The binder covers a patch of a bacterial probable nicotinate-nucleotide adenylyltransferase where a helix, the loop after it and neighboring strands meet. This surface mixes small alanines and aromatic rings with acidic side chains and exposed backbone.

Target sequence: MKIGILGGTFNPIHNGHLHIAEEVLRCCGLDQVWFMPTCRPPHKQLADEVSFADRLAMVEAAVAETPHFFASDLEGQRGGTSYSVETLQQLCQQYPEHQFYFIMGLDSFQDIGSWKEYQKIFSLAHLIVTARPGFSGSLRELLPVDIANCFCYDAESENLRHRDGFSIISITHTCRDVSSTDVRQKLIDGRDVDAFIPPAVNEYIRRHGLYQKD

Starting minibinder, 73 residues: SLLSFFTKRQQERFFERLARGIGRENAEELMREFGERMEGKPTSDAFDMVVELKEYLATAPSPTLAEALAIIQ

A model of the two together, with the target as the first chain:
Amino acid sequence: MKIGILGGTFNPIHNGHLHIAEEVLRCCGLDQVWFMPTCRPPHKQLADEVSFADRLAMVEAAVAETPHFFASDLEGQRGGTSYSVETLQQLCQQYPEHQFYFIMGLDSFQDIGSWKEYQKIFSLAHLIVTARPGFSGSLRELLPVDIANCFCYDAESENLRHRDGFSIISITHTCRDVSSTDVRQKLIDGRDVDAFIPPAVNEYIRRHGLYQKD
Amino acid sequence: SLLSFFTKRQQERFFERLARGIGRENAEELMREFGERMEGKPTSDAFDMVVELKEYLATAPSPTLAEALAIIQ
Repeated sequence: MKIGILGGTFNPIHNGHLHIAEEVLRCCGLDQVWFMPTCRPPHKQLADEVSFADRLAMVEAAVAETPHFFASDLEGQRGGTSYSVETLQQLCQQYPEHQFYFIMGLDSFQDIGSWKEYQKIFSLAHLIVTARPGFSGSLRELLPVDIANCFCYDAESENLRHRDGFSIISITHTCRDVSSTDVRQKLIDGRDVDAFIPPAVNEYIRRHGLYQKD
Repeated sequence: SLLSFFTKRQQERFFERLARGIGRENAEELMREFGERMEGKPTSDAFDMVVELKEYLATAPSPTLAEALAIIQ
């Protein structure tokens, strides 16, 4: 099967995450998207008290009614600092019958050279890079030079193809102006968030008293 | 186990969704039959059956055990 991996903090998961996953599923012909909360992001510190267990539970609630979407606790099982190469290696080992498509935004793709052992990613998975309307740059030009020379443009697919056979796929998505930071601020202010998060996620937040003023 | 690739909470939510659709006793029967049919089969077959069952439950106005059993065959 062709499996999309959507990693993120999901603090909380919101309708923007679900929209991107739906567009990627359709545009790339994926069979499923696995939403994978990070345990401890290697580039960020979690400033609030929302646990991995709470973030995972919100993801589970958000995807429960969507047939092709699943939550994964893989990074929580491993613990420690989250590294995408280790996650992809474990996925390929546990599920040798699947083809993995690692989904990231343009900003994450621009920073890929800072990822632990990032060169190994292209022996493990395809990349799907989601860009907002108006981006017209070359993805190849955003890669570190040492890895960029391993790719060629495939005019038939319009993808970058690594010499090892894995591709970088560009998707322009319809923008949803939703961020977890804005959702958290709205909740702190006592404002309605129904337009920005699934009802099941809002119910979980209310039941567990998340994102409240002291 | 058959659904070990799912989190415990996802397994519980899937069962409760079945139970809401076809009743708890029928959901238990379906899960037993599911386990028997998937024994020794690739994980991809179990994922496909879960997707088909979730789509069935999302679209059927009056889901039945008989129709659900036909999906997992």

Every structure and outcome described here comes from computational prediction, with nothing measured. Each mutant is made from and compared with the reference, the best design up to that point. The first reference is the starting design, which the model cannot place reliably on the target.

## Mutant 1: position 10

Q: What happens on changing binder glutamine 10 to serine, in the first helix?

A: The mutant scores below the reference, so glutamine stays. Serine is also polar but has a shorter reach. Neither design has a dependable placement, so contacts cannot explain the difference.

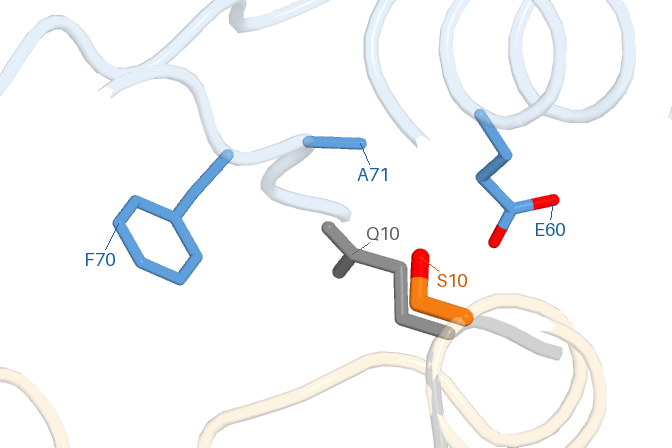
Glutamine 10 (old side chain, gray) to serine (new, orange), with target Glu60, Phe70 and Ala71 in blue. These views use one predicted model apiece and draw its polar contacts as dashes; a bond that most other predictions lack is treated as absent in the text.

## Mutant 2: position 10

Q: How does the binder fare with glutamine 10 to tryptophan?

A: It is predicted to bind worse, and the edit is dropped. A bulky ring replaces a flexible amide, but with the binder's position still uncertain, no particular clash can be blamed.

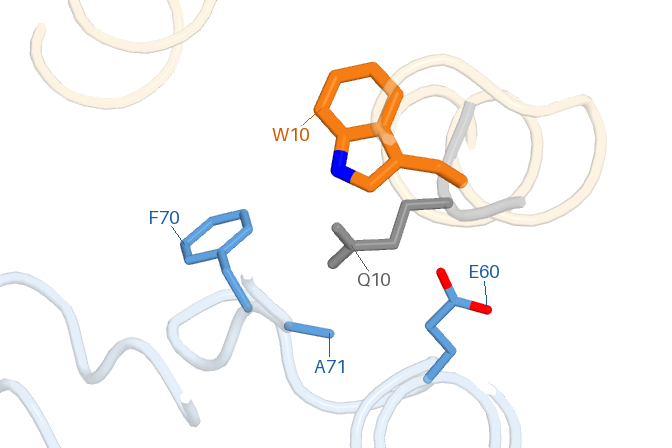
Glutamine 10 to tryptophan, with target Glu60, Phe70 and Ala71.

## Mutant 3: position 48

Q: In the binder's third helix, what does aspartate 48 to isoleucine do?

A: The mutant scores about level with the reference, which is retained. Trading a negative charge for a branched hydrophobic group leaves the placement unresolved.

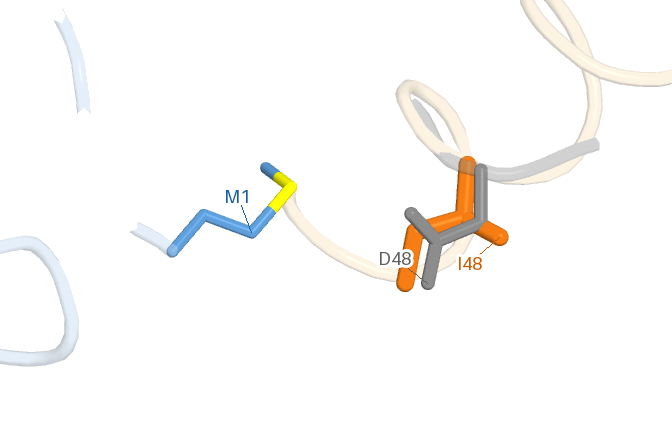
Aspartate 48 to isoleucine, with target Met1.

## Mutant 4: position 13

Q: What follows from arginine 13 to leucine, in the binder's first helix?

A: The edit is predicted to stabilize the complex greatly, and this mutant becomes the reference. The binder now takes a defined position, with Leu13 against target Glu60 and Ala64. A compact hydrophobic side chain probably suits the alanine methyl and the glutamate's carbon stem better than a long, charged one.

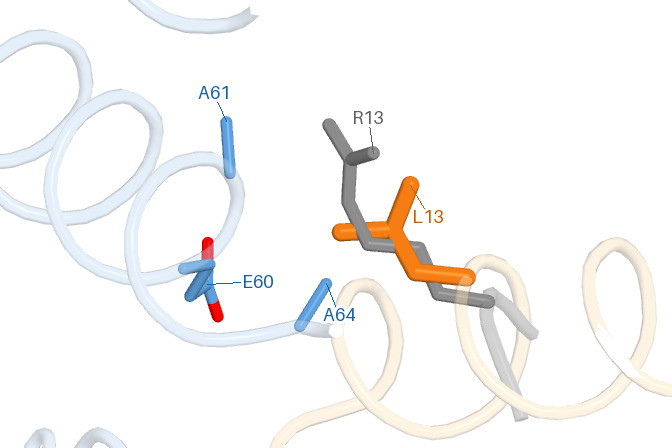
Arginine 13 to leucine, with target Glu60, Ala61 and Ala64.

## Mutant 5: position 6

Q: What comes of phenylalanine 6 to methionine, in the loop before the binder's first helix?

A: By the model, this mutant is far less likely to bind, and it is set aside. Binder Phe6 rests against target Phe70, whereas the methionine version has no reliable placement. This reference may depend on the contact between the two rings.

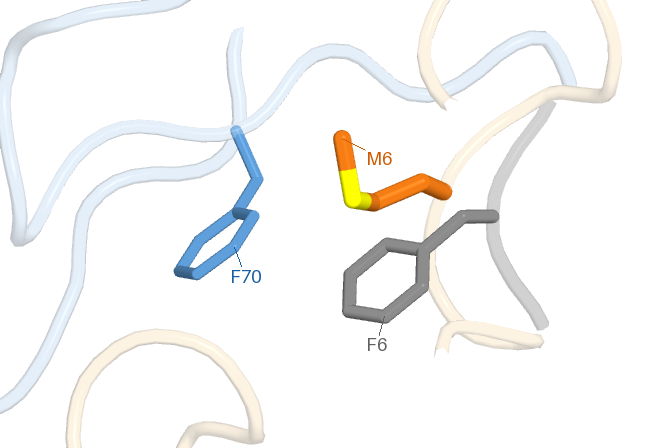
Phenylalanine 6 to methionine, overlaid on the reference pose, with target Phe70.

## Mutant 6: position 48

Q: How does aspartate 48 to arginine affect the binder?

A: It is expected to help, and Arg48 is carried forward. Aspartate only grazes target Met1, while arginine brushes both Met1 and Gln32. Such light contacts explain little. Since isoleucine made no difference in the starting design, arginine's reach or positive charge may matter more than removal of the acid.

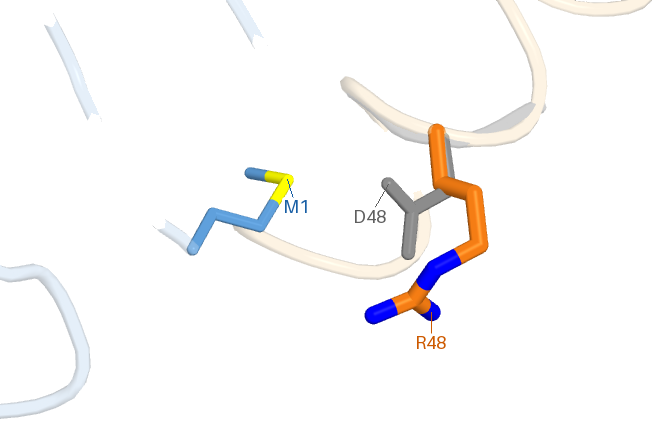
Aspartate 48 to arginine, with target Met1.

## Mutant 7: position 47

Q: What is the effect of phenylalanine 47 to proline, in the binder's third helix?

A: The edit is predicted to destabilize the complex severely and is rejected. Binder Phe47 lies across Met1, Gln32, Trp34 and Phe70 on the target's strands. With proline, the model can no longer settle on a position. Proline cannot cover that broad patch and may also distort the helix.

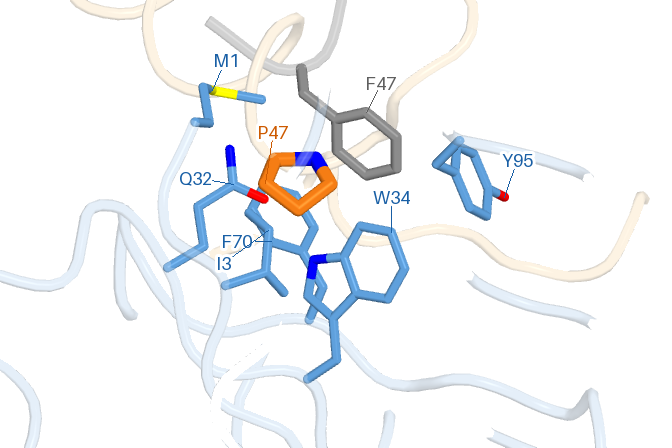
Phenylalanine 47 to proline, overlaid on the reference pose, with target Met1, Gln32, Trp34 and Phe70.

## Mutant 8: position 10

Q: Where does changing binder glutamine 10 to glutamate leave the design?

A: It scores far below the reference. Both side chains touch target Glu60 and Ala71 and hydrogen-bond to the Ala71 backbone. Elsewhere, binder Ser44 gains contact with target Met1, and binder Arg17 loses its salt bridge to target Glu65. As the shape hardly changes, repulsion from Glu60 is a plausible cause.

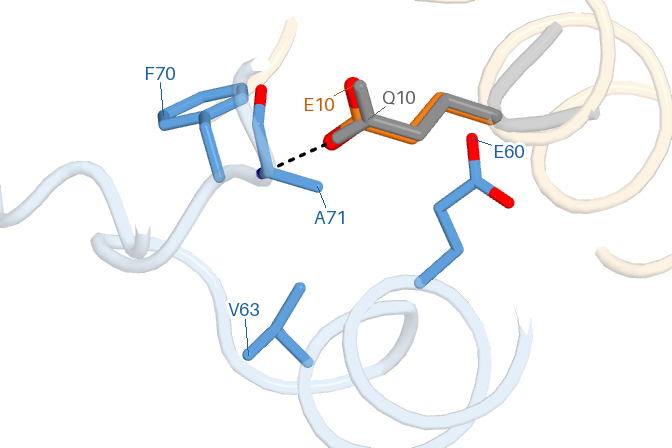
Glutamine 10 to glutamate, with target Glu60, Val63, Phe70 and Ala71.

## Mutant 9: position 10

Q: What about binder glutamine 10 to aspartate?

A: This mutant is predicted to bind far worse, so glutamine stays. Its contacts with target Glu60 and Ala71 give way to an uncertain placement of the whole binder. Both acids fare badly here, consistent with a penalty for negative charge beside Glu60.

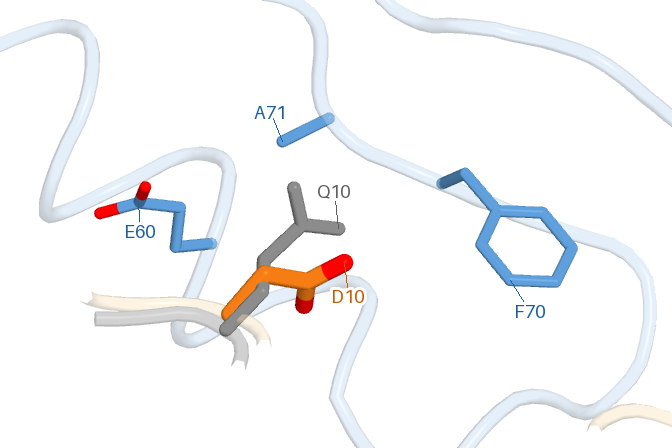
Glutamine 10 to aspartate, with target Glu60, Phe70 and Ala71.

## Mutant 10: position 9

Q: In the binder's first helix, what does arginine 9 to glutamate do?

A: The edit is expected to hurt and is not kept. Arginine lies against target Ala57, Glu60 and Tyr204, while glutamate reaches only Glu60. The salt bridge from binder Arg17 to target Glu65 also disappears. Reduced packing and like charges in contact may both contribute.

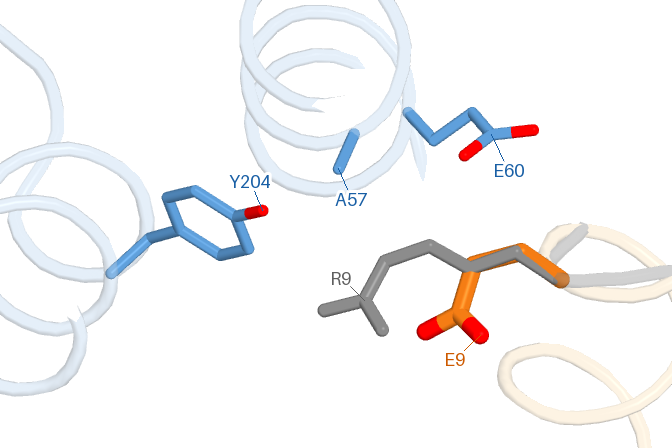
Arginine 9 to glutamate, with target Ala57, Glu60 and Tyr204.

## Mutant 11: position 6

Q: With Arg48 now in the binder, how does phenylalanine 6 to methionine fare?

A: It scores above the reference and is carried forward. Methionine keeps the contact with target Phe70. Binder Phe5 now meets target Trp34 and Phe70, and binder Ser44 meets target Met1. Meanwhile, binder Arg9 leaves target Ala57, binder Phe47 leaves Phe70, and the Arg17 salt bridge is lost.

The same edit scored far below its reference when position 48 was aspartate, so its effect depends on the surrounding sequence. The contacts do not show why.

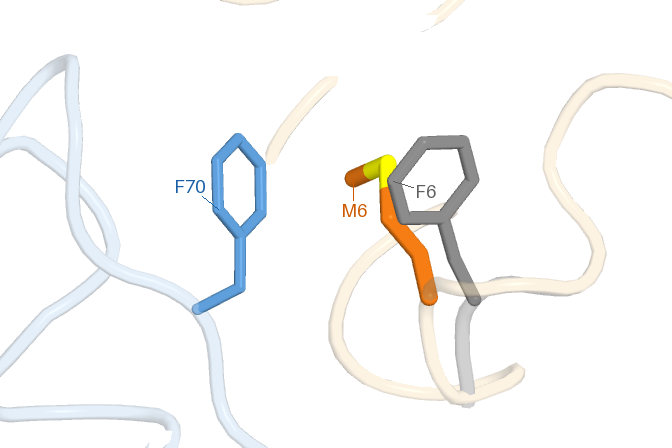
Phenylalanine 6 to methionine, with target Phe70.

## Mutant 12: position 10

Q: What results from binder glutamine 10 to asparagine?

A: The model makes this mutant less likely to bind, and the reference stands. Asparagine hydrogen-bonds to the backbone of target Glu60 as well as Ala71, but loses glutamine's packing against Ala71. Binder Thr7 gains contact with target Glu60 and Ser72. The shorter amide may fit less well despite the added bond.

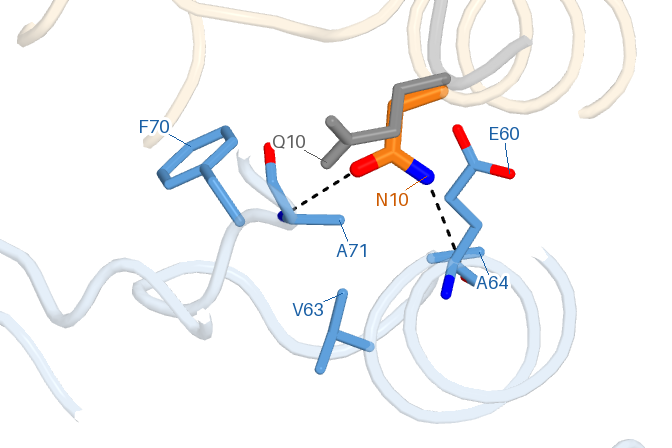
Glutamine 10 to asparagine, with target Glu60, Val63, Ala64, Phe70 and Ala71.

## Mutant 13: position 54

Q: How does the binder respond to lysine 54 to tryptophan, in its third helix?

A: It is predicted to bind far worse, so lysine remains. Lys54 hydrogen-bonds to the backbone of target Val63, Thr66 and Phe69 and lies along Pro67 and Phe70. The tryptophan version cannot be placed reliably. A rigid ring probably cannot replace an amino group that serves several backbone carbonyls at once.

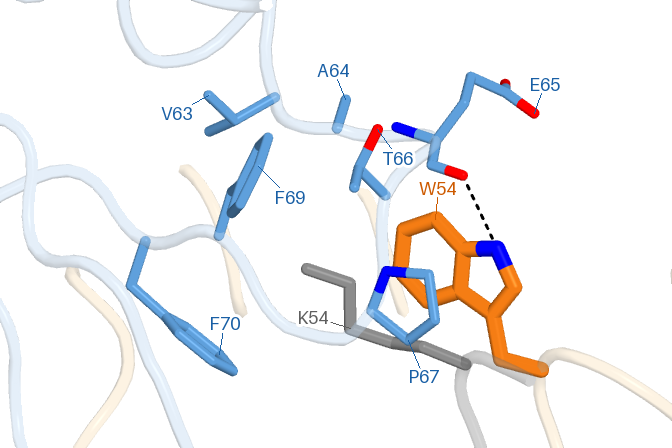
Lysine 54 to tryptophan, with target Val63, Thr66, Pro67, Phe69 and Phe70.

## Mutant 14: positions 7, 13 and 20

Q: What happens when binder threonine 7 to arginine, in the opening loop, joins leucine 13 to serine and arginine 20 to lysine in the first helix?

A: Together they are expected to hurt badly, and none is kept. In the reference, Thr7 hydrogen-bonds to target Glu60 and touches Asp73, Leu13 covers target Ala64, and Arg20 forms a salt bridge with target Glu65. The mutant sits differently, with none of the new side chains in lasting contact. No single edit can be blamed.

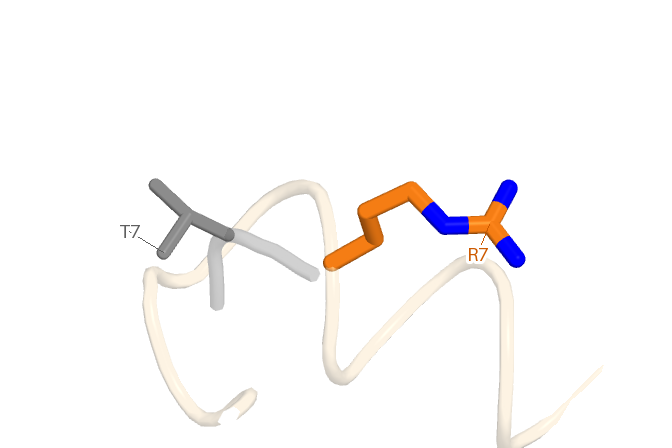
Threonine 7 to arginine, with the old binder overlaid on the new pose and no target residue near enough to draw.

## Mutant 15: position 6

Q: What does binder methionine 6 to tyrosine do?

A: It is predicted to destabilize the complex strongly, so methionine stays. Tyrosine still touches target Phe70, but binder Phe5 loses target Trp34, and binder Phe47 loses both its contact with target Ile3 and a backbone hydrogen bond to Gln32. The rigid, hydroxyl-tipped ring may displace its neighbors.

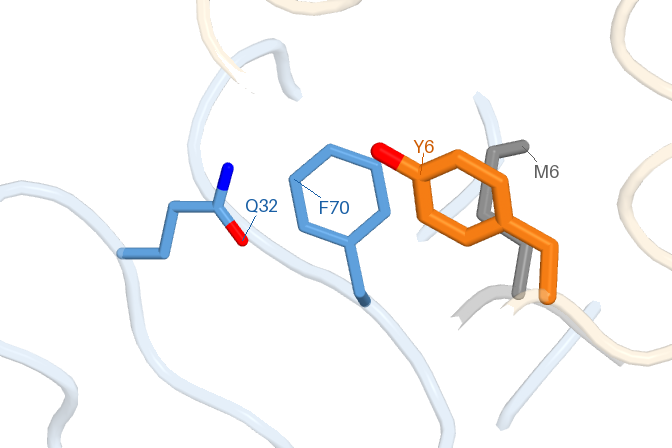
Methionine 6 to tyrosine, with target Gln32 and Phe70.

## Mutant 16: positions 2, 10 and 17

Q: What happens when binder leucine 2 to phenylalanine, in the opening loop, joins glutamine 10 to serine and arginine 17 to tyrosine in the first helix?

A: This mutant is predicted to bind better and becomes the reference. Position 2 makes no lasting contact before or after. Ser10 only skims target Glu60 and Ala71, giving up glutamine's hydrogen bond, and Tyr17 rests against target Glu65 as arginine did.

Binder Arg9 gains a salt bridge with target Glu60 and contact with Ala57, and binder Phe47 regains target Phe70. Binder Phe5 and Ser44 lose their contacts with the strands. Serine alone scored below the starting design, but which edit helps here is unresolved.

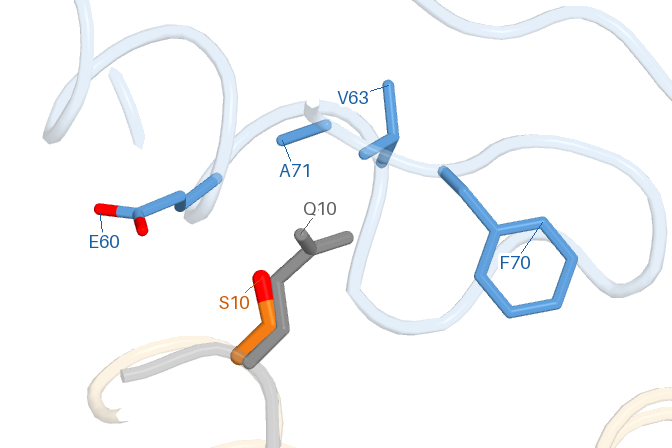
Glutamine 10 to serine, with target Glu60, Val63, Phe70 and Ala71.

## Mutant 17: positions 13, 17 and 47

Q: How does the binder fare with leucine 13 to arginine, tyrosine 17 to arginine and phenylalanine 47 to alanine?

A: It scores far below the reference and is discarded. Position 13 shifts from target Glu60 and Ala64 to Ala61, and position 17 lets go of Glu65. Ala47 loses target Trp34 and Phe70 and scarcely reaches Met1 and Gln32.

Binder Phe5 picks up target Trp34, Phe70 and Tyr95, while binder Arg9 loses Ala57 and binder Lys54 loses its bond to Phe69. Lost hydrophobic packing would fit the earlier results at positions 13 and 47, though the edits are not separated here.

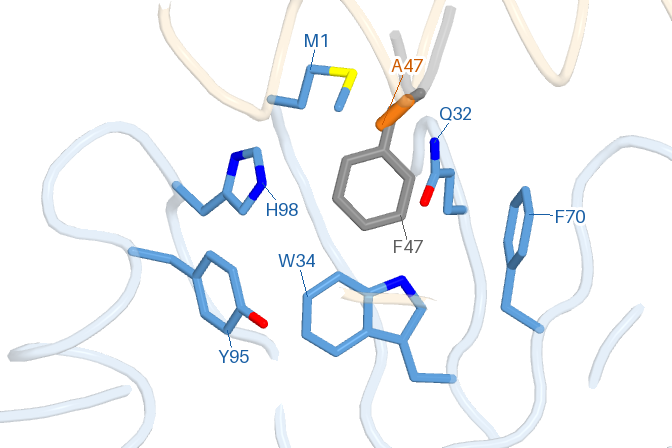
Phenylalanine 47 to alanine, with target Met1, Gln32, Trp34 and Phe70.

## Mutant 18: position 17

Q: What is the effect of binder tyrosine 17 to glutamine?

A: The edit is expected to hurt, so tyrosine is kept. Both side chains touch target Glu65, but with glutamine, binder Lys54 loses its hydrogen bonds to the backbone of target Thr66 and Phe69. The ring may help seat the binder against this loop.

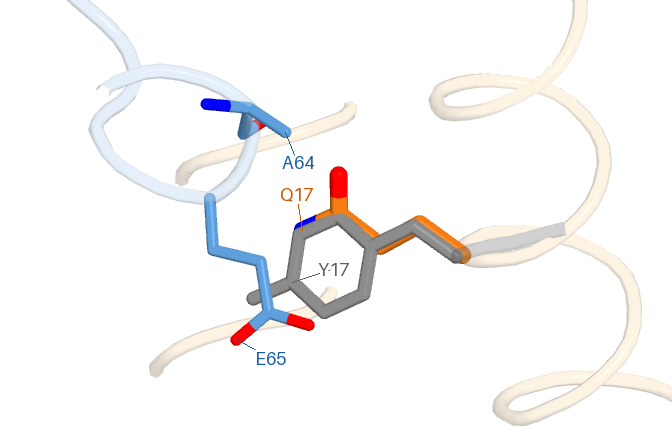
Tyrosine 17 to glutamine, with target Ala64 and Glu65.

## What this target wants

The best design is mutant 16, which scores far above the start and has a confidently predicted interface. It carries Phe2, Met6, Ser10, Leu13, Tyr17 and Arg48.

Final sequence: SFLSFMTKRSQELFFEYLARGIGRENAEELMREFGERMEGKPTSDAFRMVVELKEYLATAPSPTLAEALAIIQ

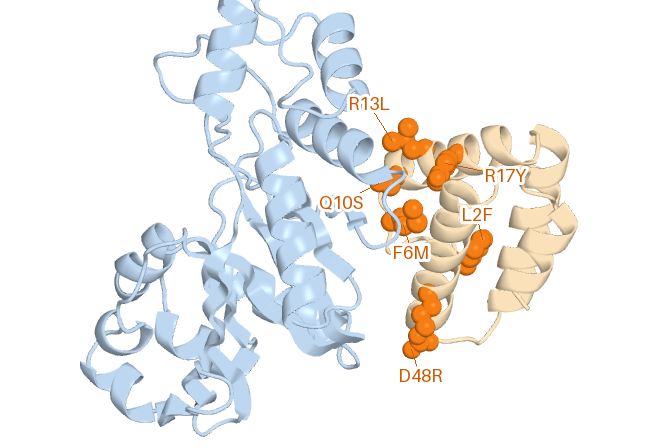
The final complex, with the target pale blue, the binder pale orange and side chains that differ from the start as orange spheres.

The predictions favor a compact hydrophobic residue at binder position 13 over target Ala64, a phenylalanine at 47 across target Trp34 and Phe70, and a lysine at 54 bonding to the target's backbone. Binder Val50, Val51 and Glu55 extend the interface over target Pro67, His68 and Phe70, though no mutant tests them.

Around target Glu60, the favored design offers a hydrogen bond from Thr7 and a positive charge from Arg9. Beside target Glu65, it places the ring of Tyr17 and the charge of Arg20. Arginine is preferred to aspartate at binder position 48, and with it present, methionine is preferred at 6.

The predictions argue against acids at binder positions 9 and 10, tyrosine at 6, proline at 47, tryptophan at 54 and arginine at 13. An edit's predicted effect can reverse when another position changes, so each preference is safest in the sequence where it is seen.